# Side-chain replacements in a nanobody designed against ThiS

The target was the sulfur carrier protein ThiS from Hyphomicrobiales. Its site consisted mostly of loops, with a short helical stretch and a strand residue, and mixed acidic side chains with hydrophobic and basic ones.

Target sequence: MRMTVNGEARDTEVRTLAALWAAETAHLEPPSRRGFAIALNGEVVRAAHWDDTIIDEGDRVEIIRAVAGG

Starting nanobody, 113 residues: QVQLQESGGGLVQAGGSLRLSCAASGNSISNKRMGWYRQAPGKEREFVAAISRSGNTLYADSVKGRFTISRDNAKNTVYLQMNSLKPEDTAVYYCASTFSDYWGQGTQVTVSS

Predicted structure:
């Protein structure tokens, strides 16, 4: 399926935001959901819902590292 | 404002089947991810099933192979077909969008042994 992550095209087989986040952060050590925010098509998705949020063809996902103070 | 109304709950013997409906009014749900959640007394609400805009589905492990989520966008309605019901499926079932502020009022499902 084709979609975008942080404005860049992806062709992926992952099915959920949780799986997408894990794939996009696999290089970090140790990755934790704490300190990240995800928006799907312009709407923030709480970390508790990442596991049950399905990704569709053409979705726009923004994954950002949250910083202190915000 | 979107309103969601669940129906189709009831009392059923173990091994039986029920079909839940979630009728939406006030706004179209055709572009929304929809899901079913359930809450048993004294427990936290848990995920049951979800369906995407394009019809892709996701199920909790405890219901895979027994429950089927579907949608009818022309009727603005989501369904949950529940087969092979077990006493542990007893709960109030809610439909909702997966990131929405909109929840139905719930429908009671009681499965007797």
């Amino acid at each position: 399926m084709r979609m975008t992550v942080n404005g860049e095209a992806r062709d992926t087989e992952v099915r959920t935001l949780a799986a997408l986040w894990a794939a996009e952060t696999a290089h970090l050590e140790p990755p934790s959901r704490r300190g990240f925010a995800i928006a799907l098509n312009g709407e923030v998705v709480r970390a508790a819902h990442w596991d049950d949020t399905i990704i569709d063809e053409g979705d726009r996902v923004e994954i950002i590292r949250a910083v202190a103070g915000g | 404002q979107v309103q969601l109304q669940e129906s189709g709950g009831g009392l059923v013997q173990a091994g039986g089947s029920l079909r839940l409906s979630c009728a939406a009014s006030g706004n179209s749900i055709s572009n929304k991810r929809m899901g079913w959640y359930r809450q048993a007394p004294g427990k936290e609400r848990e995920f049951v099933a979800a369906i995407s805009r394009s019809g892709n589905t996701l199920y909790a492990d405890s219901v895979k192979g027994r429950f089927t989520i579907s949608r009818d966008n022309a009727k603005n309605t989501v369904y949950l077909q529940m087969n092979s019901l077990k006493p542990e499926d007893t709960a109030v079932y809610y439909c909702a969008s997966t990131f929405s502020d909109y929840w139905g009022q719930g429908t009671q499902v009681t499965v007797s042994s």

All structures and binding outcomes were computed, and none was measured experimentally. Residues are numbered sequentially along each chain, not by an antibody scheme. Each mutant was compared with the parent sequence, meaning the best design up to that point. Residues belong to the binder unless assigned to the target.

## Arginine 53 to lysine, leucine 58 to arginine

Carrying these replacements, the modelled complex appeared far less stable than the parent's. In the CDR2 loop, Arg53 had formed salt bridges with target Asp56 and Asp59, while Leu58 packed against target Thr16, Asp52 and Ile54. The mutant could not be placed reliably. Lysine kept the charge but lacked arginine's forked hydrogen-bonding group, and Arg58 may have suited a partly hydrophobic patch poorly.

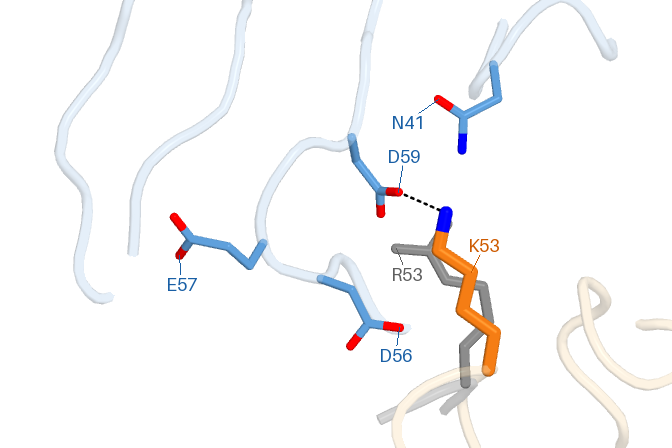
Arginine 53 to lysine near target Asp56, Glu57 and Asp59, with the old side chain gray, the new one orange and target residues blue. These views use one predicted model apiece and draw its polar contacts as dashes; the text follows the consensus of the predictions, so the two can differ.

## Arginine 33 to serine, serine 54 to glutamine

For this mutant, the interface was predicted to bind better, and it became the parent. Ser33, in CDR1, gave up arginine's contacts, including salt bridges to target Asp56 and Asp59. Where Ser54 had hydrogen-bonded to target Asp56, the longer Gln54 packed against it, bonded to it through the main chain and reached the backbone of target Glu57. That reach, and a new bond from framework Tyr37 to target His49, may have outweighed the losses.

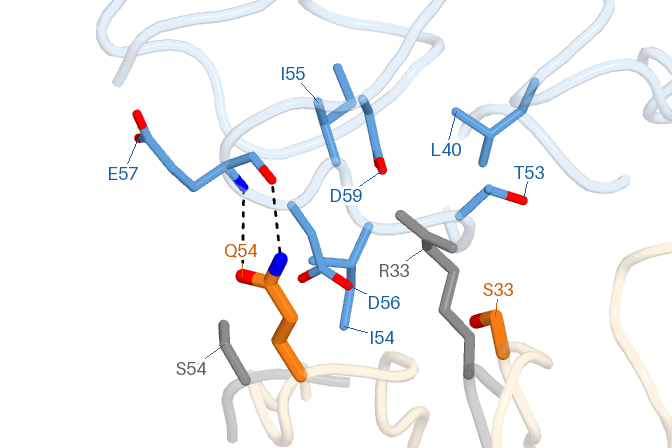
Arginine 33 to serine and serine 54 to glutamine near target Leu40, Asp56, Glu57 and Asp59.

## Alanine 50 to serine, phenylalanine 99 to isoleucine

The pair was favorable for predicted binding and was carried forward. Ser50, in CDR2, added a hydrogen bond to the backbone of target Asp52, which alanine had only grazed. In CDR3, Ile99 covered target Leu40, Glu43 and Val45 as phenylalanine had, suggesting that an aromatic ring was unnecessary. Thr98 also gained a bond to target Thr53.

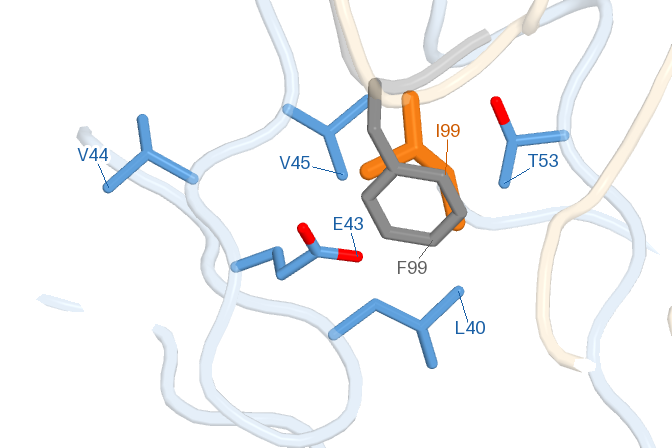
Phenylalanine 99 to isoleucine near target Leu40, Glu43 and Val45.

## Arginine 53 to asparagine, asparagine 56 to phenylalanine, leucine 58 to tyrosine

Against the parent, these replacements were predicted to leave a much poorer binder, with no dependable pose. Asn53 could not reproduce arginine's salt bridge to target Asp59, nor Phe56 the side-chain hydrogen bond from Asn56 to target Asp56. Both losses plausibly mattered, as might the added bulk of Tyr58.

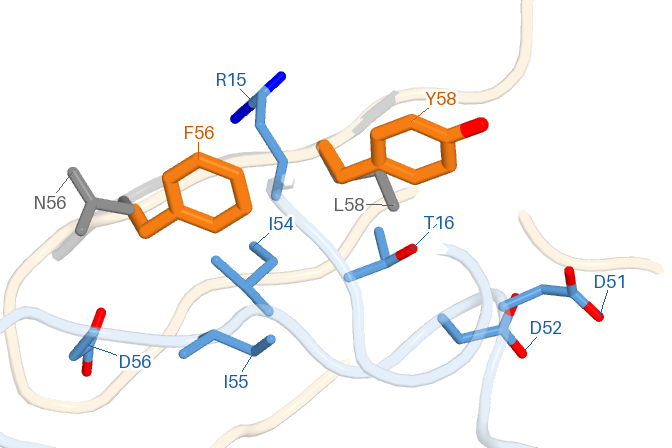
Leucine 58 to tyrosine and asparagine 56 to phenylalanine, laid onto the parent's pose near target Asp52, Ile54 and Asp56.

## Asparagine 56 to arginine, leucine 58 to phenylalanine, threonine 98 to serine

In short, much worse binding was likely, and the model settled on no clear arrangement. Asn56 had bonded to target Asp56, Leu58 had packed against target Asp52 and Ile54, and Thr98 had bonded to target Thr53. Arginine could in principle pair with aspartate, but the larger CDR2 side chains may not have fitted.

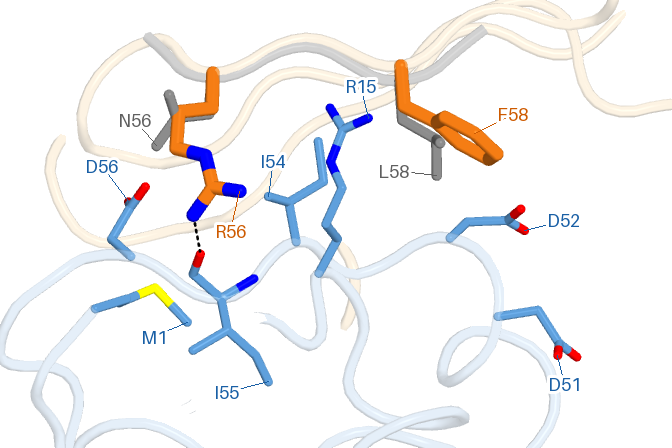
Asparagine 56 to arginine and leucine 58 to phenylalanine near target Arg15, Ile54 and Asp56.

## Serine 50 to tyrosine, arginine 53 to serine, leucine 58 to methionine

The computed outcome was strongly negative for binding, and the pose was uncertain. Tyrosine put a large ring where serine had bonded to the backbone of target Asp52, and Ser53 removed the charge facing target Asp59. Methionine kept position 58 hydrophobic, but its effect could not be separated from the others.

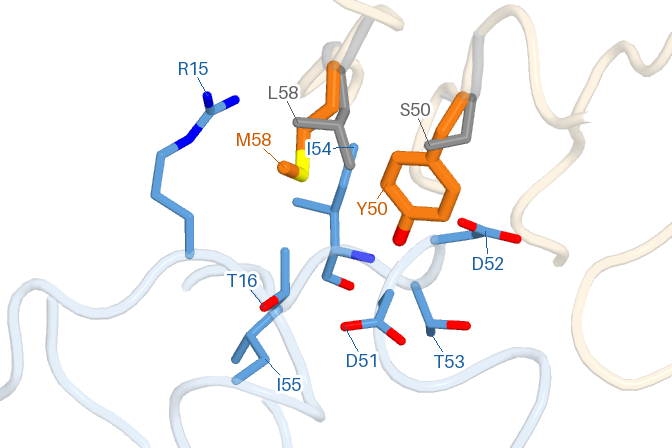
Leucine 58 to methionine and serine 50 to tyrosine, laid onto the parent's pose near target Asp52, Thr53 and Ile54.

## Asparagine 56 to tyrosine, threonine 57 to phenylalanine

With these replacements, the predicted complex appeared far less stable. Tyr56 packed against and bonded to target Arg15, abandoning asparagine's bond to target Asp56. Phe57 lost the main-chain bond to target Arg15 and only brushed target Ile54. The rings apparently could not make up for the original polar contacts.

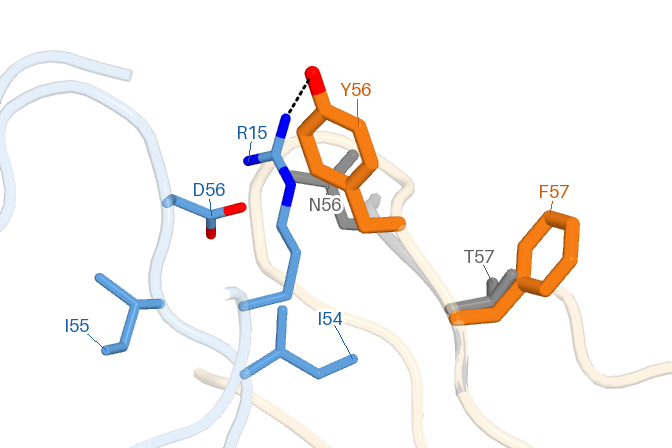
Asparagine 56 to tyrosine and threonine 57 to phenylalanine near target Arg15, Ile54 and Asp56.

## Lysine 32 to arginine, asparagine 56 to alanine

This mutant's interface was expected to bind worse. Arg32, in CDR1, preserved lysine's salt bridge with target Glu43, whereas Ala56 traded the hydrogen bond to target Asp56 for packing against target Ile54. The lost bond was the likelier cause.

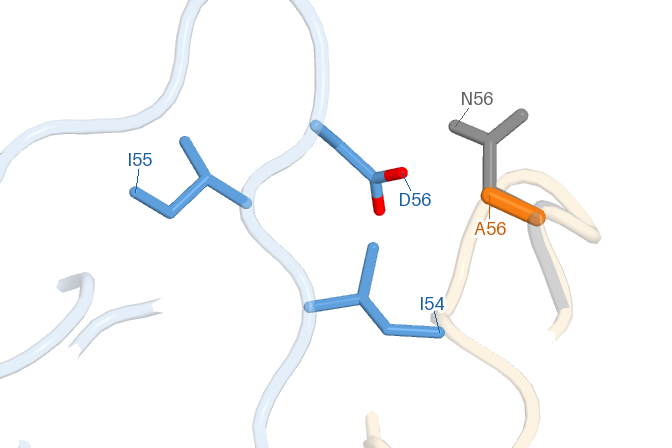
Asparagine 56 to alanine near target Ile54 and Asp56.

## Serine 28 to threonine, serine 50 to alanine, threonine 98 to tyrosine

The combination was favorable for modelled binding and became the parent. Position 28, in CDR1, made no lasting contact either way, and the return to Ala50 removed a bond to the backbone of target Asp52. Tyr98 bonded to that backbone instead and spread across target His49, Asp52 and Thr53, where threonine had bonded to Thr53. This broader coverage probably helped. Ser100 also gained a bond to target Glu43 as Lys32 lost its salt bridge there.

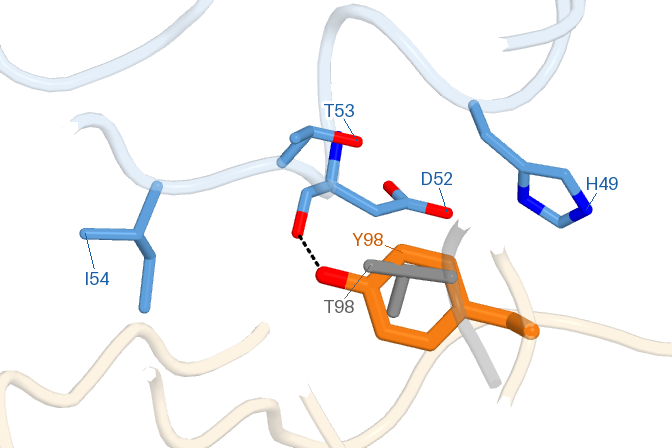
Threonine 98 to tyrosine near target His49, Asp52 and Thr53.

## Threonine 57 to alanine, leucine 58 to glycine, tyrosine 98 to histidine

Relative to the parent, a far poorer binder was predicted. Ala57 retained the main-chain bond to target Arg15, but glycine had no side chain to replace leucine's packing on target Asp52 and Ile54. His98 lost tyrosine's backbone bond to target Asp52, and Tyr37 lost contact with target His49, suggesting a broadly looser fit.

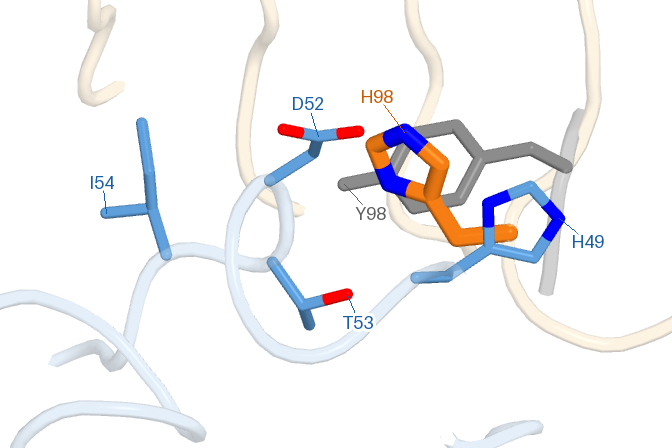
Tyrosine 98 to histidine near target His49, Asp52 and Thr53.

## Leucine 58 to valine, tyrosine 98 to asparagine

The likely result was much worse binding, with no trustworthy pose. Both parent side chains had rested against target Asp52, and their shorter replacements may have been unable to reach it.

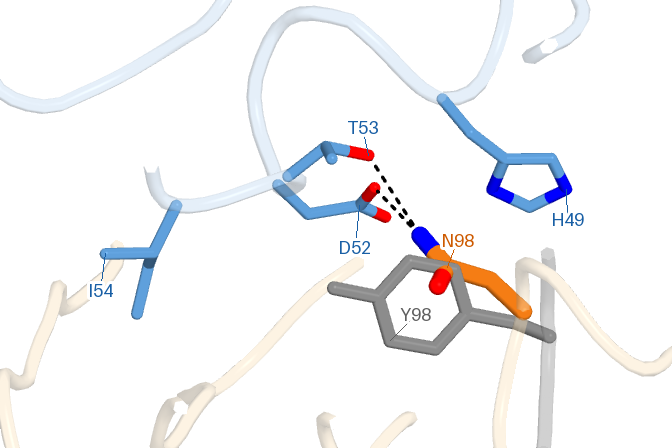
Tyrosine 98 to asparagine near target His49, Asp52 and Thr53.

## Glutamine 54 to leucine, tyrosine 98 to lysine

The computed effect on binding was strongly negative. Leu54 stayed against target Asp56 but lost glutamine's bond to the backbone of target Glu57. Lys98 gained a salt bridge with target Asp52 while giving up packing on target His49 and Thr53. Charge pairing seemed insufficient to offset these losses.

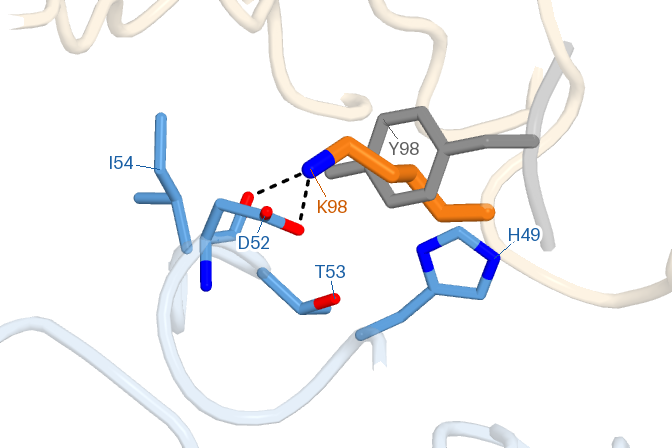
Tyrosine 98 to lysine near target His49, Asp52 and Thr53.

## Isoleucine 99 to histidine, serine 100 to aspartate

Carrying this pair, the modelled complex appeared far less stable. His99 bonded to the backbone of target Val44 but lost isoleucine's packing on target Val45. Asp100 dropped serine's bond to target Glu43, perhaps through charge repulsion, and scarcely met target Arg46. Arg53 also lost its bonds to target Asp56.

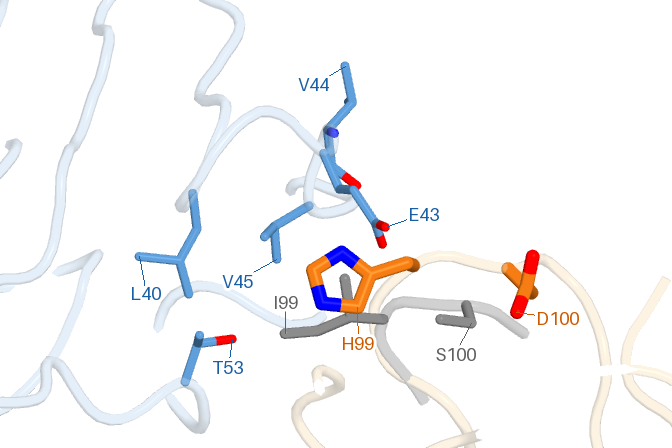
Isoleucine 99 to histidine and serine 100 to aspartate near target Glu43, Val44 and Val45.

## Serine 33 to aspartate, serine 100 to glutamine

For this mutant, the interface was predicted to bind better, making it the new parent. Gln100 kept serine's hydrogen bond to target Glu43. Asp33 placed a negative charge near target Asp56, normally a liability, so the direct contacts did not explain the gain. Arg53 may have contributed by newly packing against target Asp56 and bonding to the backbone of target Ile54.

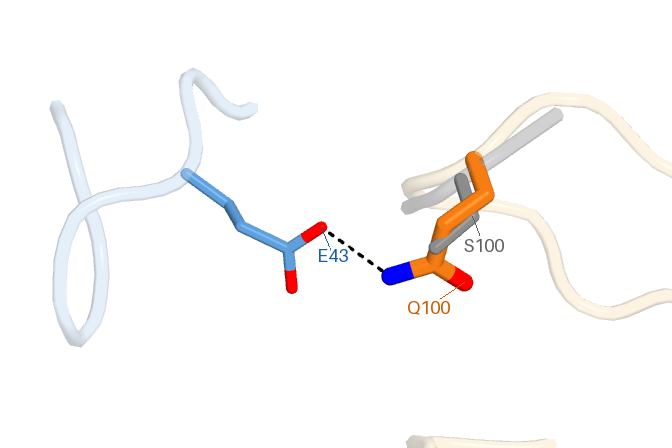
Serine 100 to glutamine near target Glu43.

## Glutamine 54 to isoleucine, tyrosine 98 to leucine

These replacements were highly unfavorable for predicted binding. Ile54 still packed against target Asp56, and Leu98 against target Asp52, but both positions lost their hydrogen bonds, and Leu98 missed target His49. Hydrophobic contact alone appeared inadequate on this polar surface.

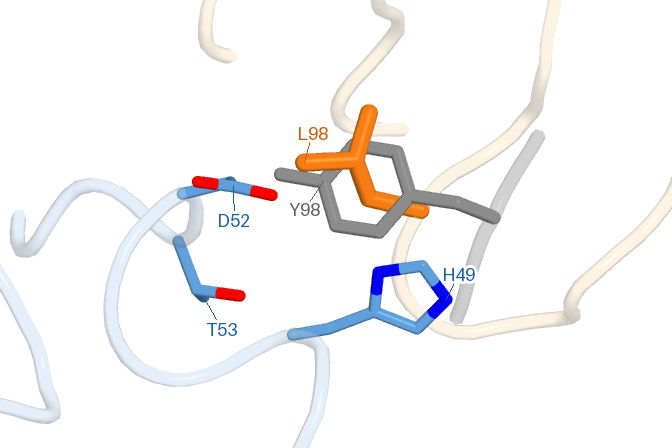
Tyrosine 98 to leucine near target His49, Asp52 and Thr53.

## Aspartate 33 to tyrosine, isoleucine 99 to histidine

Compared with the parent, this was predicted to be a much poorer binder. Tyr33 removed the like-charge pairing and contacted target Asp52 and Thr53, while His99 bonded to target Glu43 and the backbone of target Val44. However, packing on target Val45 vanished again and Arg53 lost its recent gains, which may have outweighed the new bonds.

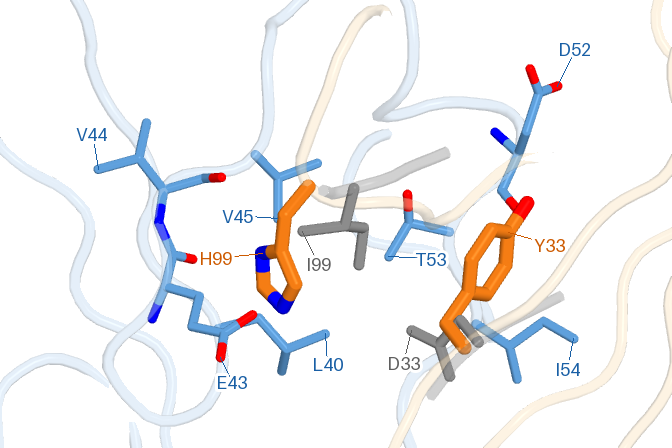
Isoleucine 99 to histidine and aspartate 33 to tyrosine near target Glu43, Val45, Asp52 and Thr53.

## Alanine 50 to isoleucine, tyrosine 98 to histidine

In brief, worse binding was likely. Ile50 packed against target Ile54 more fully than alanine, and His98 exchanged the bond to the backbone of target Asp52 for one to target Thr53. Tyr37 lost its bonds to target His49 and Asp52, a possible source of the decline.

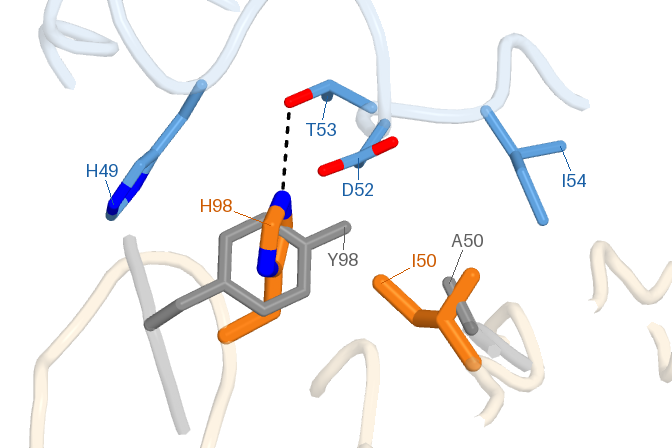
Tyrosine 98 to histidine and alanine 50 to isoleucine near target His49, Asp52, Thr53 and Ile54.

## Glutamine 54 to lysine, tyrosine 98 to histidine

The calculated outcome was negative for binding. Lys54 still reached the backbone of target Glu57 but lost the main-chain bond to target Asp56, as did Arg53. His98 kept the backbone bond to target Asp52 without packing against that residue. Extra positive charge apparently did not compensate.

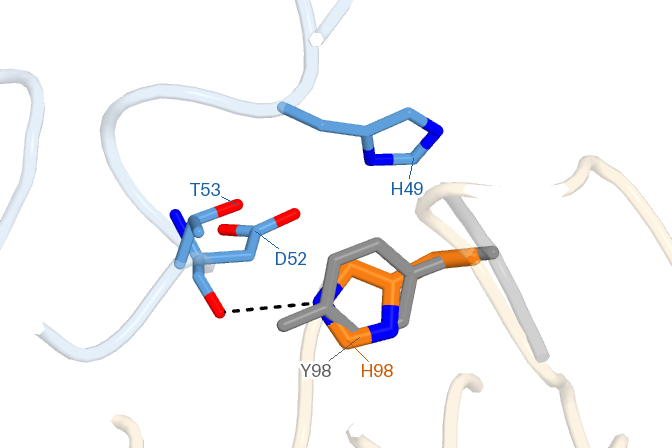
Tyrosine 98 to histidine near target His49, Asp52 and Thr53.

## Glutamine 54 to arginine, leucine 58 to alanine

With both replacements, the predicted complex appeared far less stable and had no reliable pose. Alanine was probably too small to cover target Thr16, Asp52 and Ile54, and arginine may have disturbed glutamine's fit against target Asp56 and Glu57.

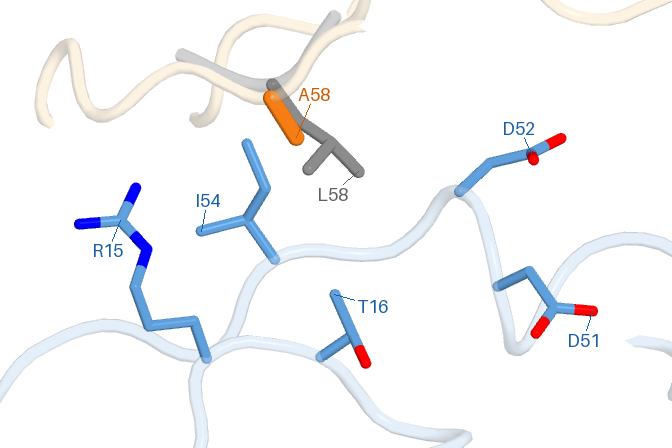
Leucine 58 to alanine near target Thr16, Asp52 and Ile54.

## The resulting design and the target's preferences

The best design was the mutant that introduced Asp33 and Gln100. It differed from the start at Thr28, Asp33, Gln54, Tyr98, Ile99 and Gln100, and was predicted to bind far better, with a confidently modelled interface.

Final sequence: QVQLQESGGGLVQAGGSLRLSCAASGNTISNKDMGWYRQAPGKEREFVAAISRQGNTLYADSVKGRFTISRDNAKNTVYLQMNSLKPEDTAVYYCASYIQDYWGQGTQVTVSS

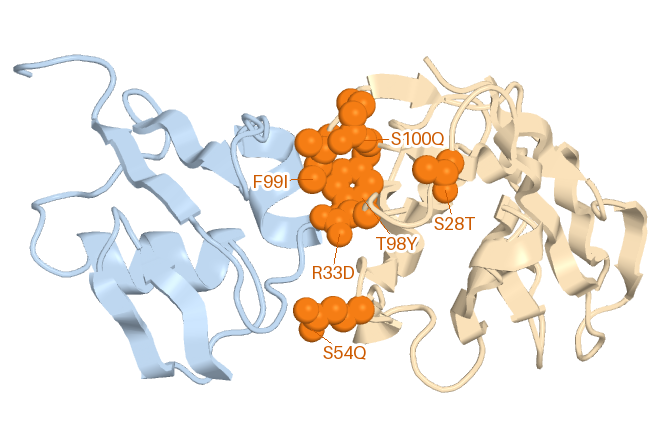
The final complex, with the target pale blue, the binder pale orange and side chains that differ from the start shown as orange spheres.

Because replacements always came in groups, preferences at single positions remained inferences. The predictions favored a polar CDR2 around target Asp56, with hydrogen bonds from Ser52, Gln54 and Asn56, and with Arg53 forming salt bridges to target Asp56 and Asp59. They also favored leucine at position 58, against target Thr16, Asp52 and Ile54. Every mutant that replaced it fared far worse in the models, whether the new side chain was smaller, larger or similar in size.

Around target His49 and Asp52, the models favored aromatic side chains able to both pack and hydrogen-bond, namely Tyr37 and Tyr98, supported by Phe47. The rest of CDR3 supplied a hydrophobic residue at 99 for target Val45, a neutral hydrogen-bond donor at 100 for target Glu43, and Asp101 for target Arg46.

The predictions argued against bulky residues or alanine at 56, hydrophobic or basic residues at 54, histidine at 99, and giving up Tyr98. New charge pairs or hydrogen bonds were generally not favored when they came at the expense of this combined packing and bonding.